The target is a PilZ domain-containing protein from Nitrospiraceae.

Target sequence: MAPDTPTSKPSARDRRAYFRVNTVLPISIQAETDTTEGEFIEKSVNISGGGMSVTVNVAYRPDDVLSITLILPDQVTFKTYAEVLWLDPLPYHAGTYRLHARFVRMNTQNQELLIRHILGFQRSRLENHYSA

Starting antibody Fv, numbered sequentially along each chain: VH: QVQLQQSDAELVKPGASVKISCKASGYDVTKLAMHWVKQKPEQGLEWIGYIYLGRGKTKYNEKFKGKATLTADKSSSTAYMQLNSLTSEDSAVYFCKMMPPYYWGQGTTLTVSS VL: DIVMTQSQKFMSTSLGNRVSVTCKASQNVDLFLAWFQQKPGQSPKTLIYSIYDRHSGVPDRFTGSGSGTDFTLTINNVQSEDLAEYFCQQSYSDPYTFGGGTKLEIK

All structures and binding effects described here are computed predictions, not laboratory measurements.

## Variant 1

The starting design is the first template, or running best. How does it respond to VH Y52F with VL L31V/S56A?

Result: The variant is predicted to bind more weakly. VL Val31 keeps leucine's contacts and adds target Val24, but the other substitutions remove hydroxyls. VH Tyr52 hydrogen-bonded to the target's Phe40 backbone, and VL Ser56 to target Asp74. Losing these bonds may explain the decline.

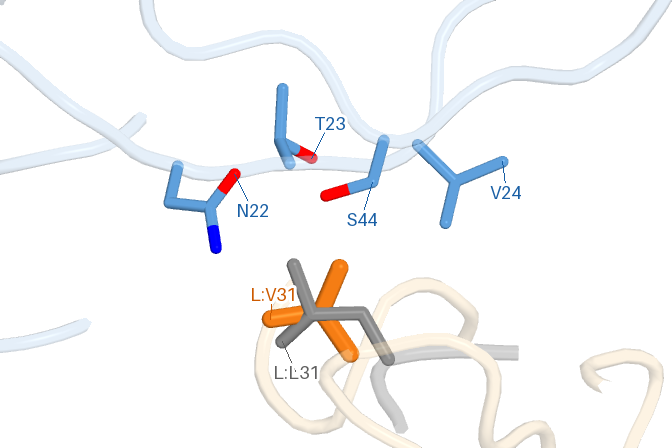
VL L31V near target Asn22, Thr23 and Val24, with the old side chain gray, the new one orange and target residues blue. Only one of the repeated predictions is pictured each time, with dashes for its possible hydrogen bonds; the text counts only contacts that most of the models share.

## Variant 2

What does VH K31R do in CDR-H1?

Result: The calculation favors it, and it becomes the template. Arginine keeps lysine's backbone pairing with target Phe40. It trades contact with target Glu39 for a salt bridge to Glu37 and hydrogen bonds to Ser28 and the Gly38 backbone. Its broad guanidinium group probably suits this acidic loop by reaching several partners at once.

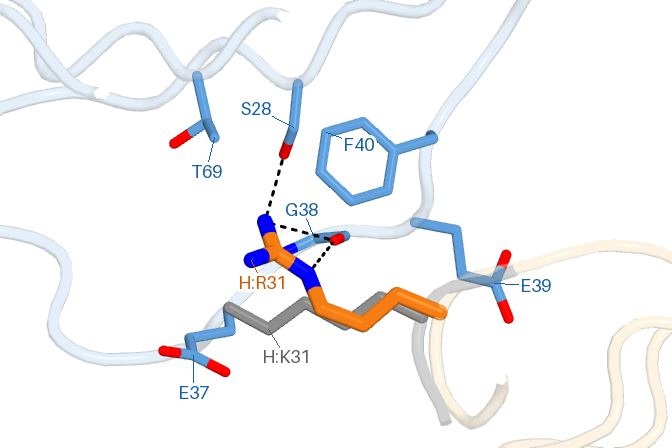
VH K31R with target Ser28, Glu37, Gly38 and Phe40.

## Variant 3

How does VH K57R fare with VL D53I?

Result: This pair is predicted to bind more tightly and is carried forward. VH Arg57 restores a salt bridge to target Glu39 that lysine lost in variant 2. VL Ile53 stays against target Phe121 but gives up aspartate's bonds to Thr23 and Arg125. Either the restored bridge or removing a charge beside an aromatic ring could help.

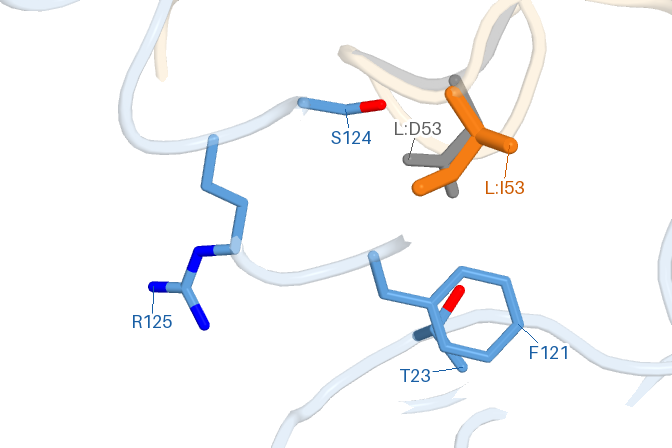
VL D53I with target Thr23, Phe121 and Arg125.

## Variant 4

What follows from VL I53S?

Result: Predicted binding is essentially unchanged, and the template stays. Serine only grazes target Phe121, so isoleucine's hydrophobic contact appears dispensable.

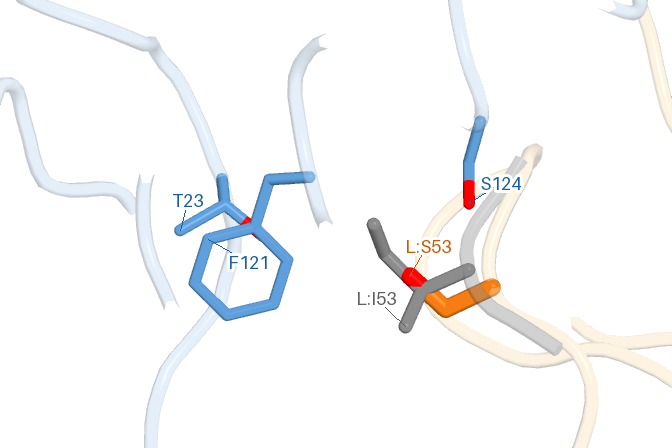
VL I53S beside target Phe121.

## Variant 5

What happens with VH Y52K and VL F32Y/S91H?

Result: The calculation strongly disfavors them. VH Lys52 forms a salt bridge with target Glu39 but loses the bond to the Phe40 backbone. VL Tyr32 leaves target Glu42 and bonds to the Ser44 backbone, while VL His91 bonds to Glu42. The new polar contacts may not repay the cost of shedding water, though no substitution is isolated.

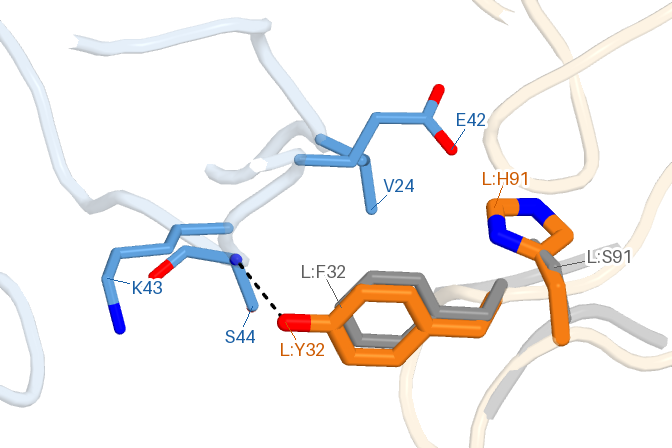
VL F32Y/S91H with target Val24, Glu42, Lys43 and Ser44.

## Variant 6

What is the effect of VL Y52S in CDR-L2?

Result: The prediction hardly moves, so the template is retained. Tyrosine bonded to the target's Asn22 backbone and lay against Ser124, Arg125 and Asn128. Serine instead hydrogen-bonds to Arg125, suggesting that the ring is unnecessary.

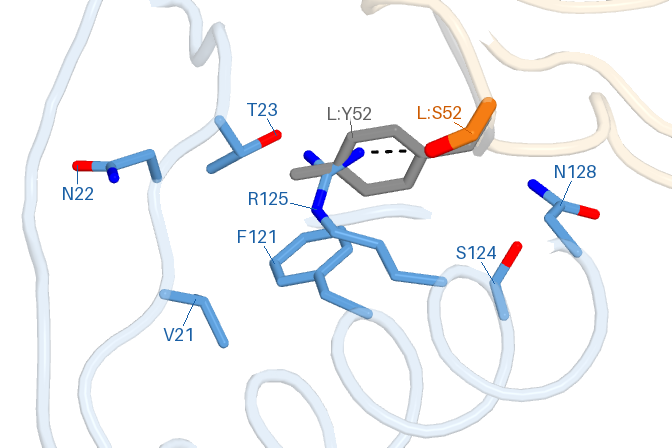
VL Y52S with target Asn22, Ser124, Arg125 and Asn128.

## Variant 7

Where does VH L32G with VL L31Y/R54Y lead?

Result: Much weaker binding is predicted. In the template, VH Leu32 meets target Phe40, VL Leu31 lies along target Asn22 to Val24, and VL Arg54 pairs with target Glu127. The variant cannot be placed reliably, so lost packing, crowding and lost charge remain only possible causes.

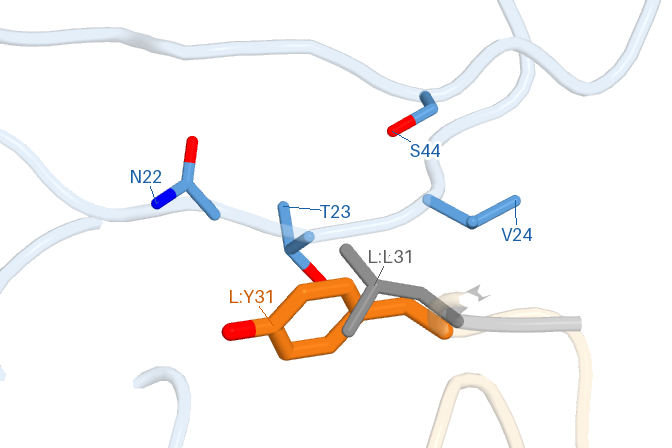
VL L31Y near target Asn22, Thr23 and Val24.

## Variant 8

How does the template take VH Y52D/P100L?

Result: It is predicted to bind far more weakly. VH Leu100 extends proline's contact with target Pro26 to Val24 and Glu42. However, VH Asp52 loses the bond to the target's Phe40 backbone and puts negative charge beside Glu39, a plausible source of repulsion. VH Arg31 also loses much of its network.

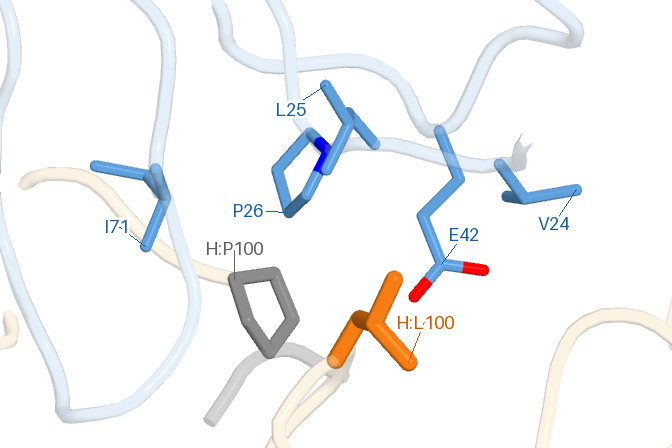
VH P100L with target Val24, Pro26 and Glu42.

## Variant 9

What does VH Y102K change in CDR-H3?

Result: The calculation shows no clear preference, and tyrosine stays. A salt bridge to target Glu42 replaces tyrosine's hydrogen bond and packing there, apparently an even exchange.

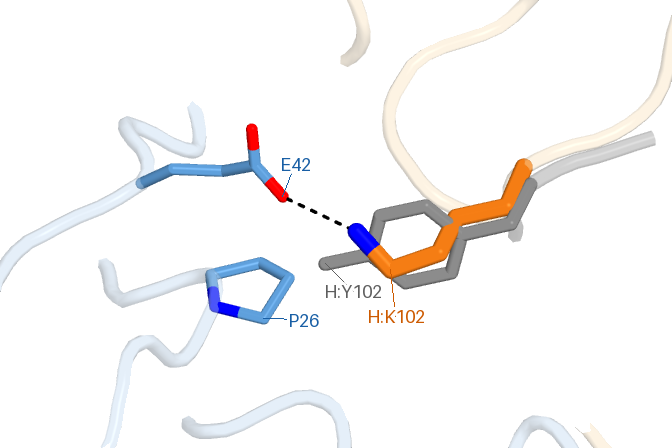
VH Y102K with target Pro26 and Glu42.

## Variant 10

What comes of VL D30Y/Y52F?

Result: The pair is disfavored by the calculation. VL Tyr30 finds no lasting partner, whereas aspartate bonded to target Ser44. VL Phe52 stays against target Arg125 and Asn128 but loses Ser124 and the Asn22 backbone bond. Since position 52 tolerates serine, D30Y is the likelier cause, though untested alone.

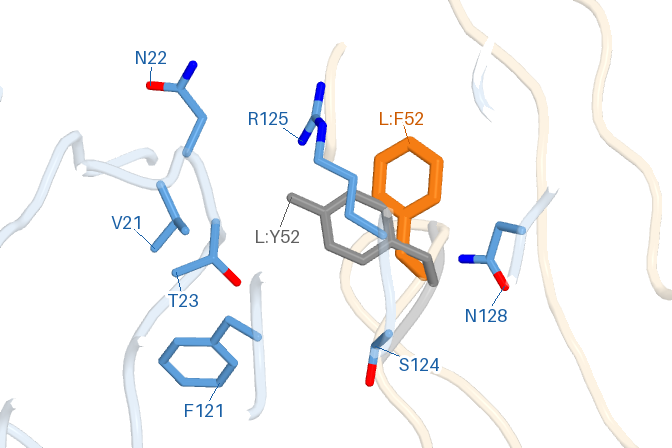
VL Y52F with target Asn22, Ser124, Arg125 and Asn128.

## Variant 11

How do VH R55S and VL Y52S behave together?

Result: Predicted binding stays level, leaving the template in place. VH Ser55 bonds to target Glu39, where arginine reached the Glu37 backbone. VL Ser52 replaces tyrosine's contacts with bonds to target Ser124 and Arg125. Small polar residues seem adequate at both sites.

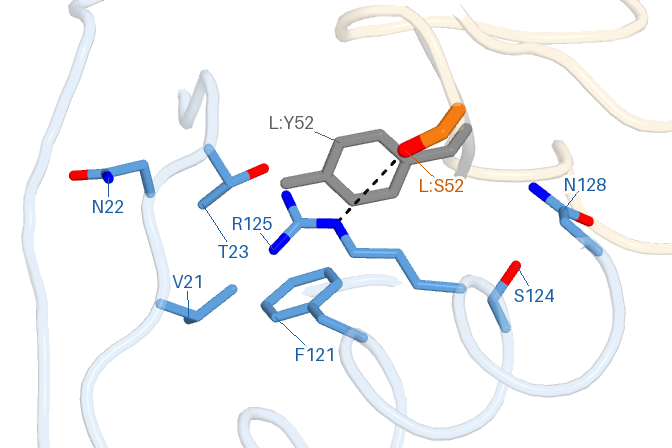
VL Y52S near target Ser124 and Arg125.

## Variant 12

What about VH D28P/P100G with VL Y52S?

Result: Tighter binding is predicted, making this the new template. VH position 28 has no stable contact before or after, VH Gly100 largely withdraws from target Pro26, and VL Ser52 retains only target Arg125. Elsewhere, VH Val2, Tyr27 and Met99 gain packing against target Gln75, Ile71 and Phe40, respectively. Y52S was neutral alone, so the VH substitutions may help by altering loop flexibility, but their effects cannot be separated.

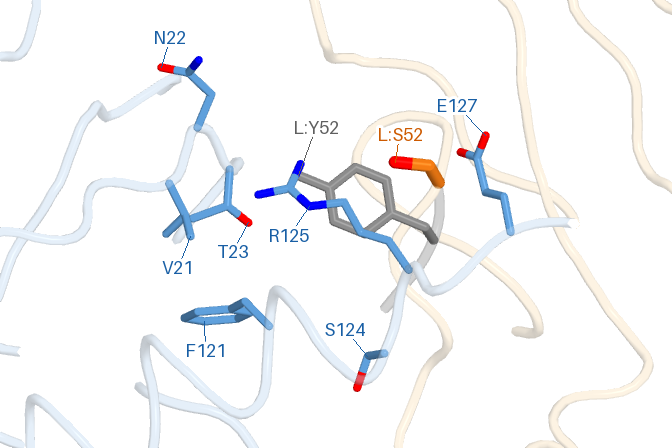
VL Y52S beside target Arg125.

## Variant 13

How does VH L32F/R55Q fare with VL S50V?

Result: The calculation disfavors this variant, and the binder shifts on the target. VH Phe32 keeps leucine's contacts with target Phe40 and Ile71, while VH Gln55 loses the bond to the target's Glu37 backbone. VL Val50 touches target Val24 but cannot reproduce serine's bonds to Thr23 and the Val24 backbone. That loss or the bulkier ring could be responsible.

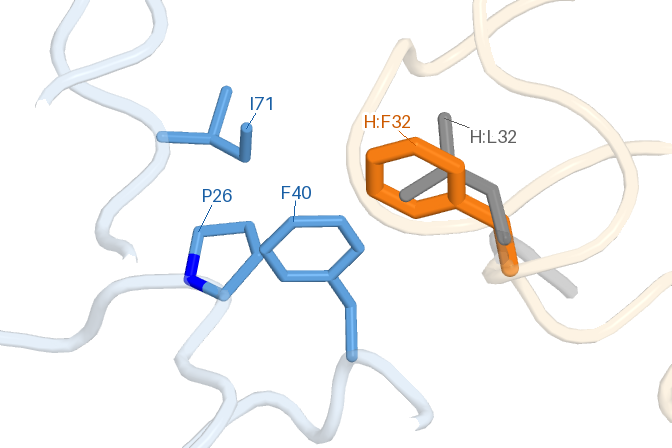
VH L32F with target Pro26, Phe40 and Ile71.

## Variant 14

What do VH R55S and VL H55S do?

Result: They make no appreciable predicted difference and are not kept. VH Ser55 again exchanges the target's Glu37 backbone for Glu39. Neither residue at VL position 55 steadily engages the target.

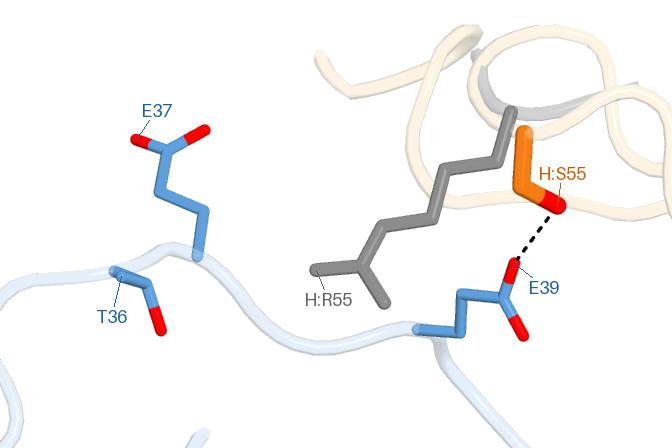
VH R55S with target Glu37 and Glu39.

## Variant 15

What is the outcome of VH M34L?

Result: Predicted affinity is about the same, and methionine remains. Neither side chain makes a persistent target contact, and nearby packing merely rearranges.

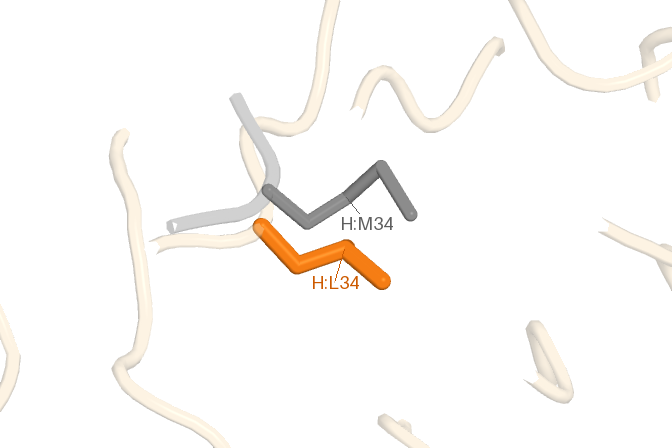
VH M34L, with no target residue close enough to draw.

## Variant 16

How does VH L32M perform with VL R54E?

Result: This variant is predicted to bind more weakly. VH Met32 keeps target Phe40 but loses Ile71. VL Arg54 bonded to the target backbone at Arg123, Ser124 and Leu126, near a helix end, whereas glutamate only brushes Ser124. Its side chain cannot donate hydrogen bonds to carbonyls, which may contribute alongside the lost packing.

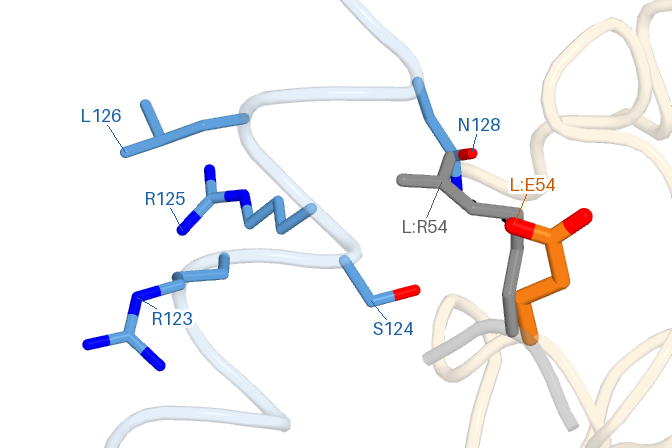
VL R54E with target Arg123, Ser124 and Leu126.

## What the target wants

Variant 12 is the best design overall, carrying VH D28P/K31R/K57R/P100G and VL Y52S/D53I. It is predicted to bind much more tightly than the start, with a confidently modelled interface.

Final sequence: VH: QVQLQQSDAELVKPGASVKISCKASGYPVTRLAMHWVKQKPEQGLEWIGYIYLGRGRTKYNEKFKGKATLTADKSSSTAYMQLNSLTSEDSAVYFCKMMGPYYWGQGTTLTVSS VL: DIVMTQSQKFMSTSLGNRVSVTCKASQNVDLFLAWFQQKPGQSPKTLIYSISIRHSGVPDRFTGSGSGTDFTLTINNVQSEDLAEYFCQQSYSDPYTFGGGTKLEIK

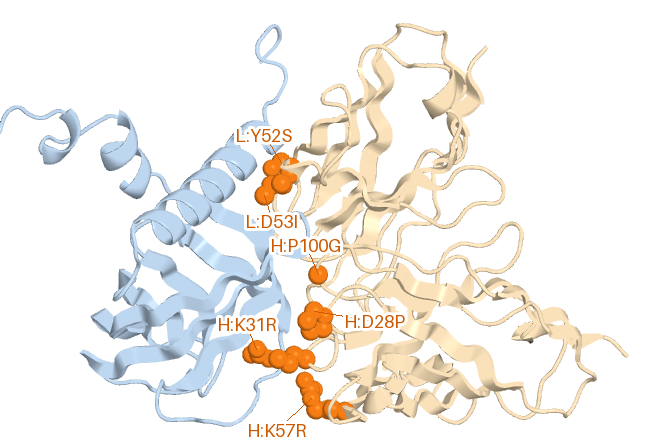
The final complex, with the target pale blue, the binder pale orange and substituted side chains as orange spheres.

The predictions favor positive charge and hydrogen-bond donors facing the target's acidic Glu37–Glu39 loop. The clearest case is VH Arg31, accompanied by VH Arg57 and by VH Tyr52 bonding to the target's Phe40 backbone. They also favor keeping VH Leu32 against target Phe40 and Ile71, with proline at VH 28 and glycine at VH 100.

In VL, the favored arrangement has hydrophobic Leu31 and Phe32 along the target's strands, hydroxyls at Ser50 and Ser56, and Arg54 reaching the target's helix end. VL 52 and 53 and VH 55 accept serine, while VH 102 can meet target Glu42 with tyrosine or lysine.

The calculations argue against charge at VH 52, replacing VH Leu32 or VL Arg54, and adding tyrosines at VL 30 to 32. These warnings all come from combined substitutions, so each position's share is uncertain.